# Side-chain swaps in a nanobody against a DUF4186 protein

The target is a DUF4186 domain-containing protein from Candidatus Pacearchaeota. Its site is mostly helical and rich in acidic residues, with a tyrosine among them and loops alongside. The binder is a 116-residue nanobody. Every structure and outcome described here is computed, not measured.

Target sequence: MDDIFNRLERSKFRSGIHLNEKEKNFVADKGMQKIGEDAYDIFDKKIRIKKDNDGKQTPWHGHSVFVAQHGTATCCRKCIEKWYKIPQNKVLDDNEIKFFLEIILRWIEKEAKN

Starting binder: QVQLVESGGGLVRTGGSLRLSCAASGSTFRKHNMKWYRQAPGLQREWIATIYTDGSTQYASSVEGRFTGSRENEETVYLYLNNLEPEDTAVYYCEVLVIRSLVIYWGQGTQVTVSS

Predicted complex (target, then binder):
Amino acid sequence: MDDIFNRLERSKFRSGIHLNEKEKNFVADKGMQKIGEDAYDIFDKKIRIKKDNDGKQTPWHGHSVFVAQHGTATCCRKCIEKWYKIPQNKVLDDNEIKFFLEIILRWIEKEAKN
Amino acid sequence: QVQLVESGGGLVRTGGSLRLSCAASGSTFRKHNMKWYRQAPGLQREWIATIYTDGSTQYASSVEGRFTGSRENEETVYLYLNNLEPEDTAVYYCEVLVIRSLVIYWGQGTQVTVSS
């Protein structure tokens, strides 16, 4: 877990991605339980299986989880393979998705405190 | 604190059908996305279906068109296995990830055996 965050901090692109004030308010209004539930559904529907449009399935704005996905390199299967060494064509299981949820929620909590 | 019990497995001929069920219980149980996995001998456990809290479904490509999931209620889901092939022989597991705790719960599994 901490090793991934250290690697993300070394990336100028990933470390430059942050929640804006509207996105922080979105997190505060929904609460972390609901954010986690939404993240699970997003990963399950958009990330578990590689999509034909891989690289285009995660908006930059709207839901604060989308921003977190860009900040953690979990926005598409190509990025996940590069950063997490999971083959793009592997169908993710819930151990892998749980790991990504832990990363997403930790990233959001850190950003919301800033 | 969630208990999952699968049932409905058995021995069936190629081309046959089965209905599996998964019943969830526990003092803190609430409506969750419920998933089906299977593990064939010598292979890793693979995800095959999700039944969402709203009753919608998603399937692995290996089973799409042949398997159908449905939600009976907050505690019970079904998996209808149609046009079974010997390659579908596996232990079928029900699974829930509880978001509040980030804990994955598994049932004990139900054996499906498809004879040629």

Numbering is sequential along each chain and follows no antibody scheme. Initially, the binder's CDR1 and CDR2 face the target's E37 to K45 stretch, while CDR3 spans target Y40 and the helix bearing D94 and K98. Each trial makes one or more swaps in the current lead, the best design so far.

## 1. I99L

For the I99L variant, we expect much weaker binding than the starting design's. In CDR3, I99 rests against target G36, E37 and Y40. Leucine loses G36, and binder L102 leaves target L101. The two side chains are equal in size, so the position of the branch probably matters beside the target's glycine.

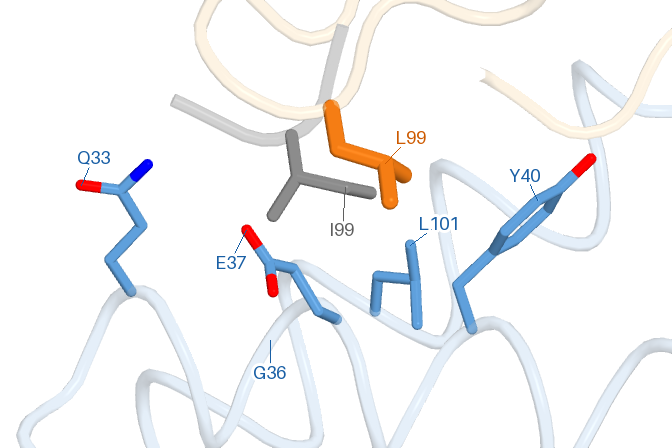
I99L near target G36, E37 and Y40, with the old side chain gray, the new one orange and target residues blue. Dashes in these pictures mark polar contacts in a single prediction; some don't hold up in repeat predictions, and the text doesn't count them.

## 2. R30H, K35N, T50H and E95H

The computed call on these swaps is strongly unfavorable. They remove the salt bridges from binder R30 to target E37 and from binder K35 to target D94. The variant cannot be placed reliably, so its contacts are unknown and no single swap can be blamed.

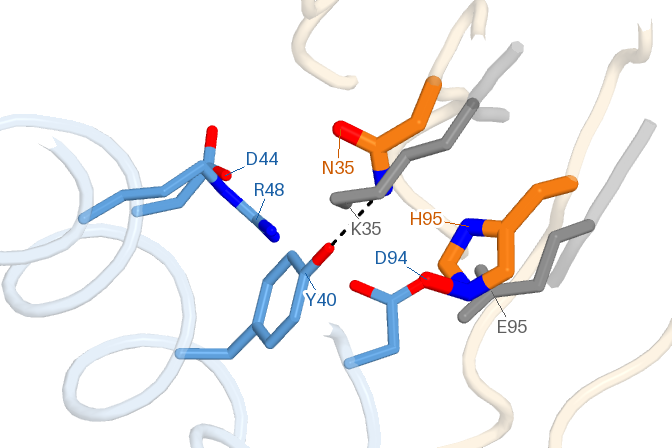
K35N and E95H near target Y40, D44, R48 and D94.

## 3. N33H and V103R

For predicted binding, N33H with V103R is beneficial. In CDR1, histidine keeps the hydrogen bond to target D41 and adds ring packing against target Y40. CDR3 position 103 makes no lasting contact either way, which suggests, without proving, that H33 is responsible. Although binder K35 loses its salt bridge to target D94, and binder L102 its backbone hydrogen bond to target K98, this becomes the current lead.

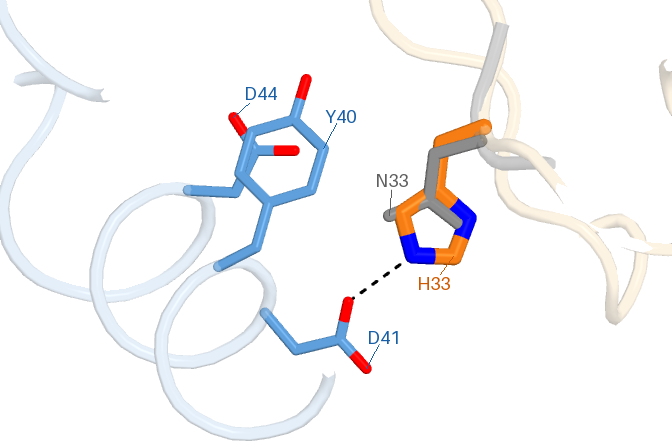
N33H beside target Y40, D41 and D44.

## 4. K35Q

The K35Q variant shows better predicted binding. In the current lead, this CDR1 lysine pairs with target D44 but lies close to the positive target R48. Neutral glutamine hydrogen-bonds to target Y40 and D44, plausibly relieving that repulsion. Binder T50 and Q58 also gain hydrogen bonds to D44, though binder L102 leaves target L101. The swap is carried forward.

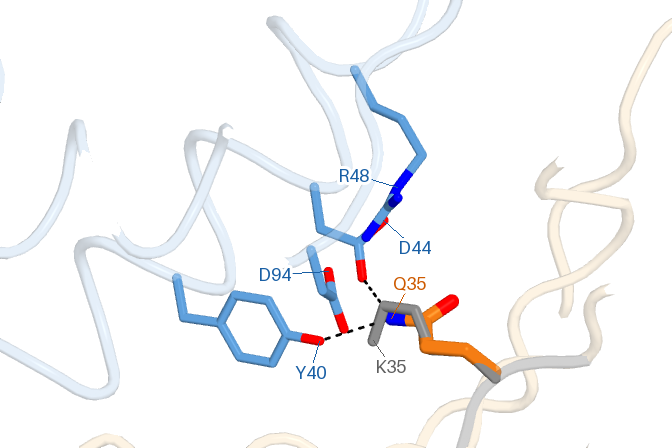
K35Q among target Y40, D44, R48 and D94.

## 5. T28N, H33N, Q35K and Y52F

Given these swaps, modelled binding drops sharply. Binder N33 loses histidine's packing on target Y40 and bonds to target D44 instead of D41, while binder K35 trades target D44 for D94. Binder F52 packs as tyrosine does and position 28 makes no stable contact, so the reversions at 33 and 35 are the likelier causes.

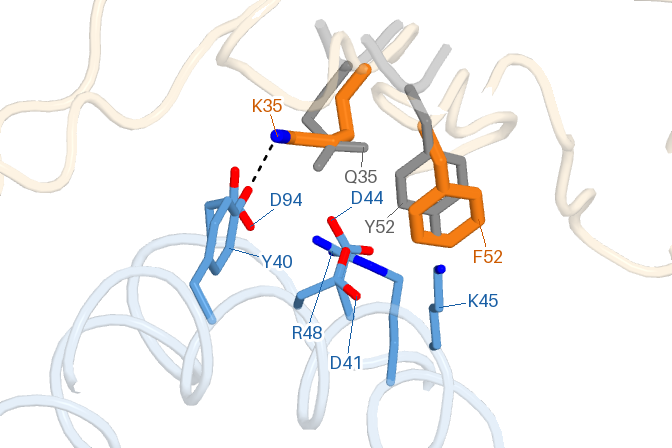
Q35K and Y52F near target Y40, D44, K45 and D94.

## 6. I99D and R100S

Here I99D with R100S greatly lowers predicted binding, and no dependable pose emerges. Binder R100 only grazes target Q33, whereas binder I99 lies against target G36, E37 and Y40. Aspartate would replace that hydrophobic packing with a negative charge beside E37, a plausible reason.

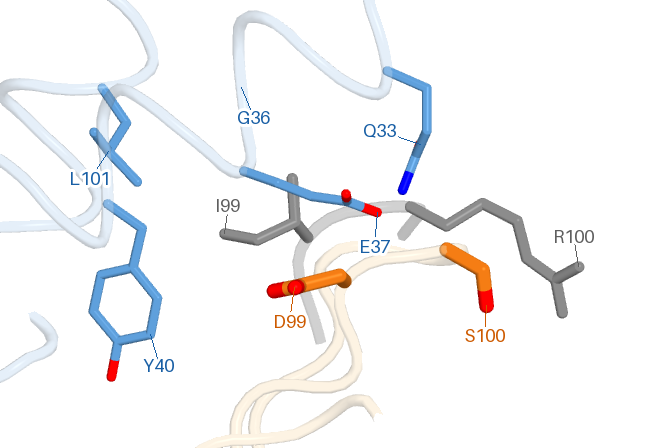
I99D and R100S, laid onto the earlier design's pose, near target Q33, G36, E37 and Y40.

## 7. I99W

With I99W, we expect binding to be far weaker than the current lead's. Tryptophan reaches target Q33, L101 and L105 and hydrogen-bonds to the Q33 backbone, but gives up target Y40. Binder Q58 also loses a hydrogen bond to target D44. Wider contact apparently does not repay these losses.

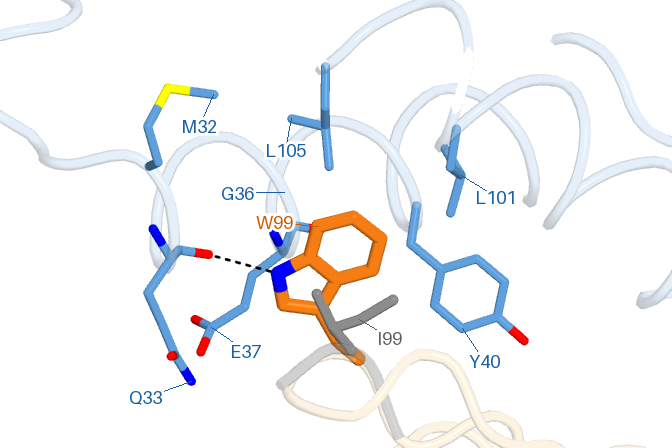
I99W among target Q33, G36, E37, Y40, L101 and L105.

## 8. R30G

The computed call on R30G is neutral. This CDR1 arginine pairs with target E37 in the starting design but has no lasting contact in the current lead, so there seems to be little to lose. Glycine makes none either and is not kept.

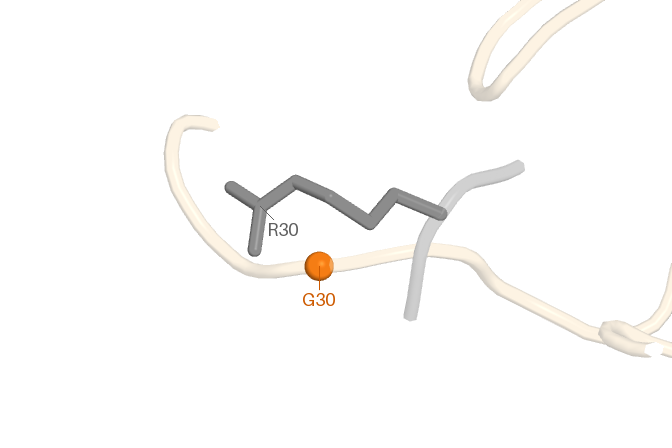
R30G, with the old binder laid onto the new pose and no target residue close enough to draw.

## 9. H32Q

For predicted binding, H32Q is inconsequential. Neither side chain at this CDR1 position engages the target steadily, and the current lead stands.

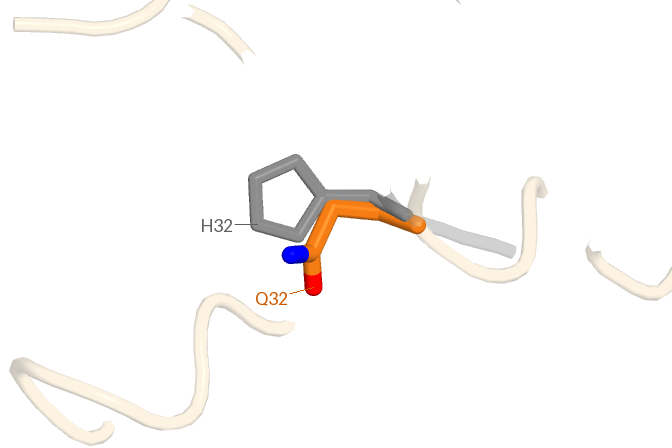
H32Q, with no target residue near enough to show.

## 10. E95K and L97D

The variant with E95K and L97D shows much poorer predicted binding and has no trustworthy pose. In CDR3, E95 sits near the like-charged target D94, so lysine might seem helpful. However, L97D puts a charge where leucine covers target Y40 and K98. That may outweigh any benefit, but the effects cannot be separated.

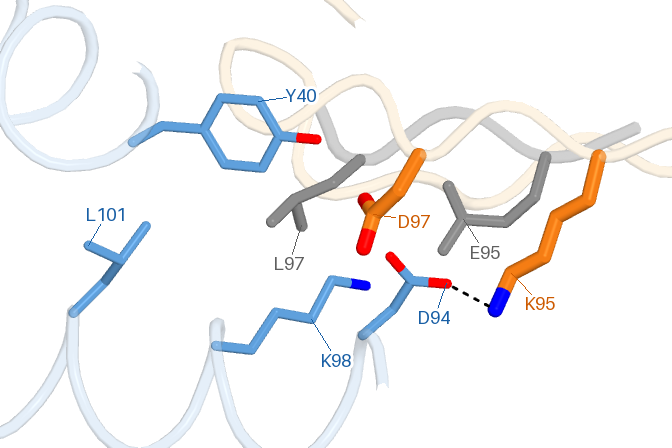
L97D and E95K near target Y40, D94 and K98.

## 11. F29L, H32Q, H33R and Y52F

Given these swaps, predicted binding rises. Binder R33 keeps the packing on target Y40 and forms salt bridges with target D41 and D44, its long, positive side chain suiting this acidic surface. In CDR2, F52 retains contact with target D44 and K45, while binder positions 29 and 32 stay unengaged. Arginine is the likeliest contributor, though untested alone. All four swaps enter the current lead.

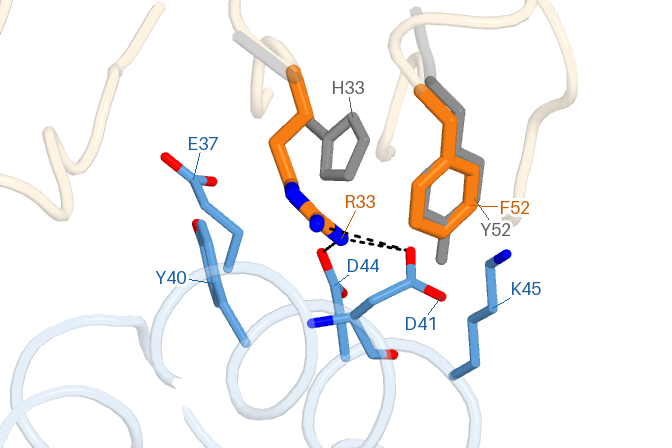
H33R and Y52F beside target Y40, D41, D44 and K45.

## 12. R33G, F52Y, L97F and L102F

Here the swaps lower modelled binding severely, leaving the pose uncertain. Glycine cannot make binder R33's salt bridges, and phenylalanine at binder position 97 may crowd target Y40 and K98. Both explanations are inferred from the current lead's contacts.

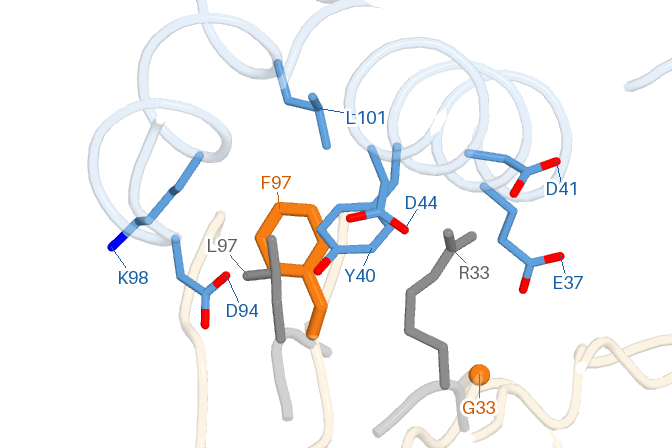
L97F and R33G near target Y40, D41, D44 and K98.

## 13. T50S, F52I, I99D and L102F

For this variant, we expect weaker binding than the current lead's. The binder shifts: its positions 50 and 52 disengage, and its D99 touches only target Y40. Binder R33 leaves target Y40 and D41 for the like-charged R48. Binder F102 gains packing on target G36, L101 and L105, which may cushion the loss.

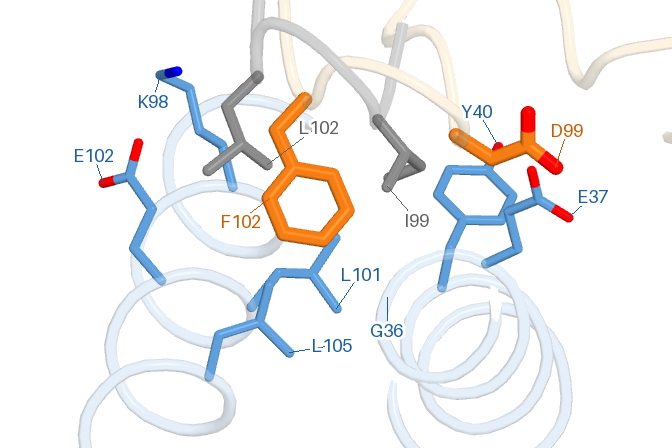
I99D and L102F near target G36, Y40, K98, L101 and L105.

## 14. T50S and L102M

The computed call on T50S with L102M is neutral. In CDR2, serine preserves threonine's hydroxyl and the hydrogen bond to target D44. In CDR3, methionine settles against target K98 and L101, where leucine only brushes the surface. The added contact brings no evident gain, and neither swap is kept.

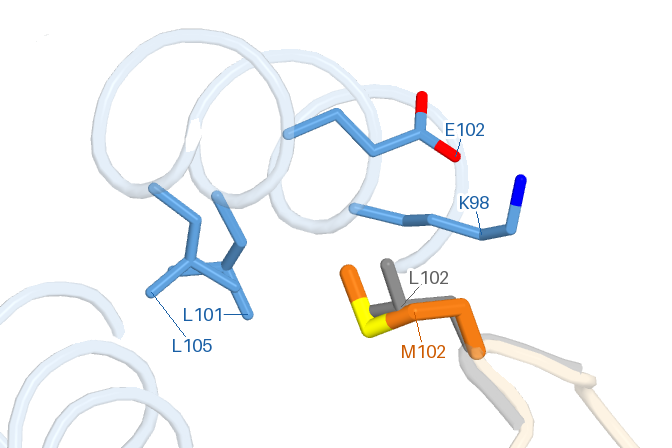
L102M beside target K98, L101, E102 and L105.

## 15. R33S and Y59L

For predicted binding, R33S with Y59L is very harmful. Serine hydrogen-bonds to target Y40 and D44 but cannot replace arginine's salt bridges, probably the main cost. CDR2 position 59 loses only a glancing contact with target I49. Elsewhere, binder Q35 releases target D44, and framework Y37 releases target D93 and D94.

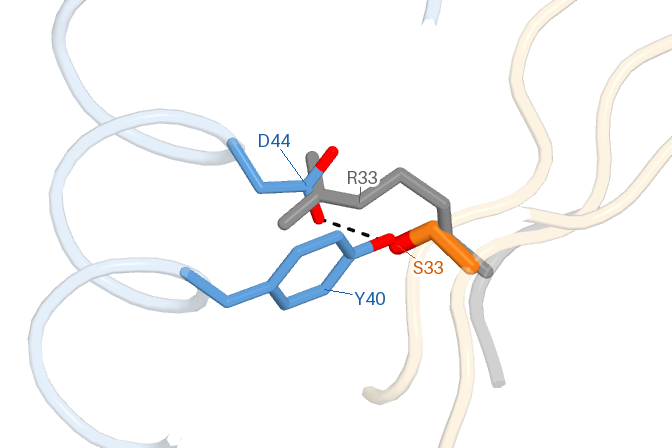
R33S near target Y40 and D44, with the old binder laid onto the new pose.

## 16. Q58H and I99R

The variant with Q58H and I99R shows far poorer modelled binding. Binder R99 forms salt bridges with target E37 and D41, but the pose moves and binder R33 loses target Y40 and D41, as though the arginines compete. In CDR2, H58 touches target I49 and forfeits glutamine's hydrogen bonds to target D44.

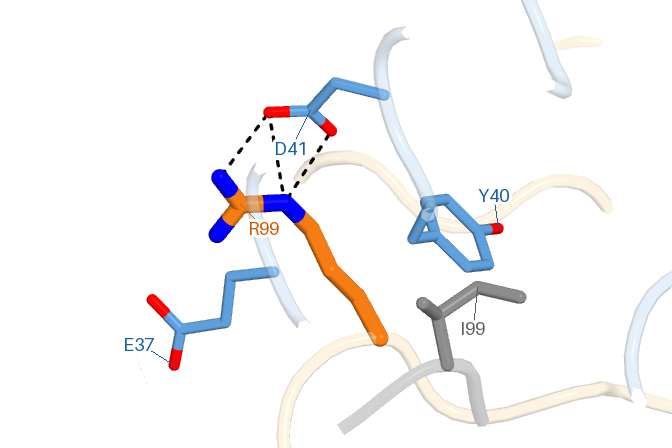
I99R near target E37, Y40 and D41, with the old binder laid onto the new pose.

## 17. R33N and Q35K

Given R33N and Q35K, which restore two starting residues, predicted binding drops steeply. Asparagine still reaches target D41 and D44, but with hydrogen bonds in place of salt bridges and no packing on target Y40. Lysine again exchanges target D44 for D94, and that salt bridge seems poor compensation.

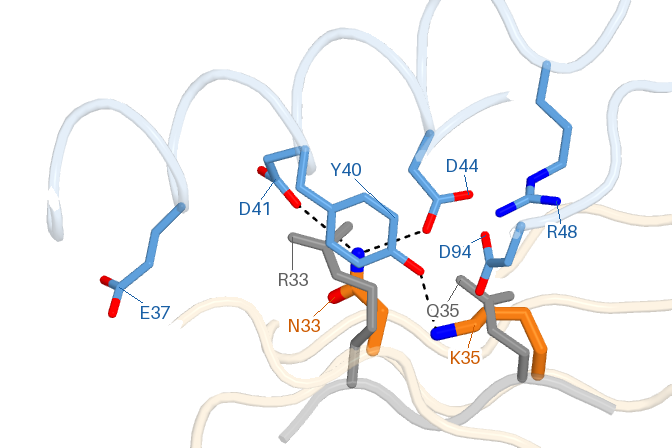
R33N and Q35K among target Y40, D41, D44 and D94.

## 18. Q35K and I99H

Here Q35K with I99H greatly lowers expected binding. Lysine may revive the repulsion with target R48, and histidine may fit poorly where isoleucine meets target G36, E37 and Y40. Without a reliable pose, neither idea can be checked.

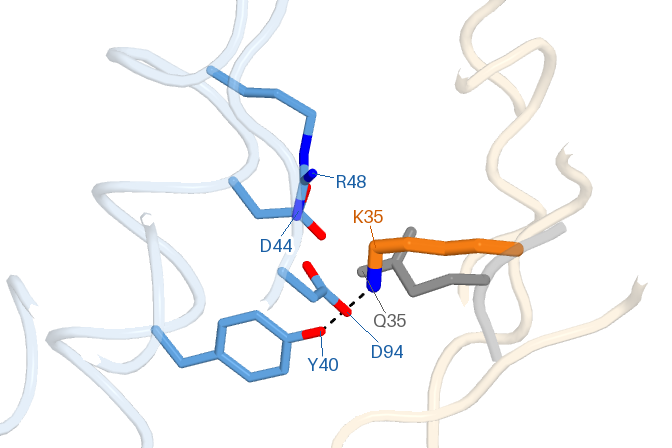
Q35K near target Y40, D44, R48 and D94.

## What this target wants from a binder

The best design comes from trial 11 and carries F29L, H32Q, N33R, K35Q, Y52F and V103R relative to the start. It is predicted to bind far better than the starting design, with a confidently modelled interface.

Final binder: QVQLVESGGGLVRTGGSLRLSCAASGSTLRKQRMQWYRQAPGLQREWIATIFTDGSTQYASSVEGRFTGSRENEETVYLYLNNLEPEDTAVYYCEVLVIRSLRIYWGQGTQVTVSS

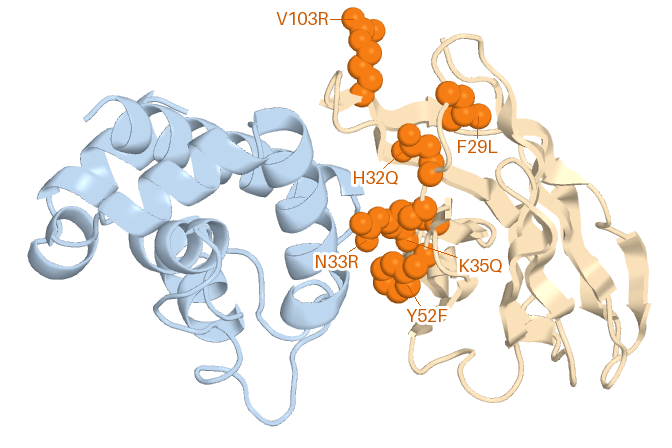
The final complex, with the target pale blue, the binder pale orange and side chains that differ from the start as orange spheres.

The predictions favor a binder organized around target Y40, D41 and D44. On the binder, that means arginine at 33 to bridge both aspartates, neutral glutamine at 35, and a small hydroxyl at 50 and glutamine at 58 to hydrogen-bond with target D44. Either tyrosine or phenylalanine supplies the packing at 52.

In CDR3, they favor isoleucine at 99 and, on less direct evidence, leucine at 97, both against target Y40. Binder Y37, W47 and I104 add further packing but are never varied. Binder positions 30 and 32 appear tolerant, and 102 accepts methionine.

The predictions disfavor small residues at 33, lysine at 35 and every replacement tried at 97 and 99, although many occur only alongside other swaps. Extra packing or new salt bridges bring no predicted gain when they cost the established contacts around target Y40, D41 and D44.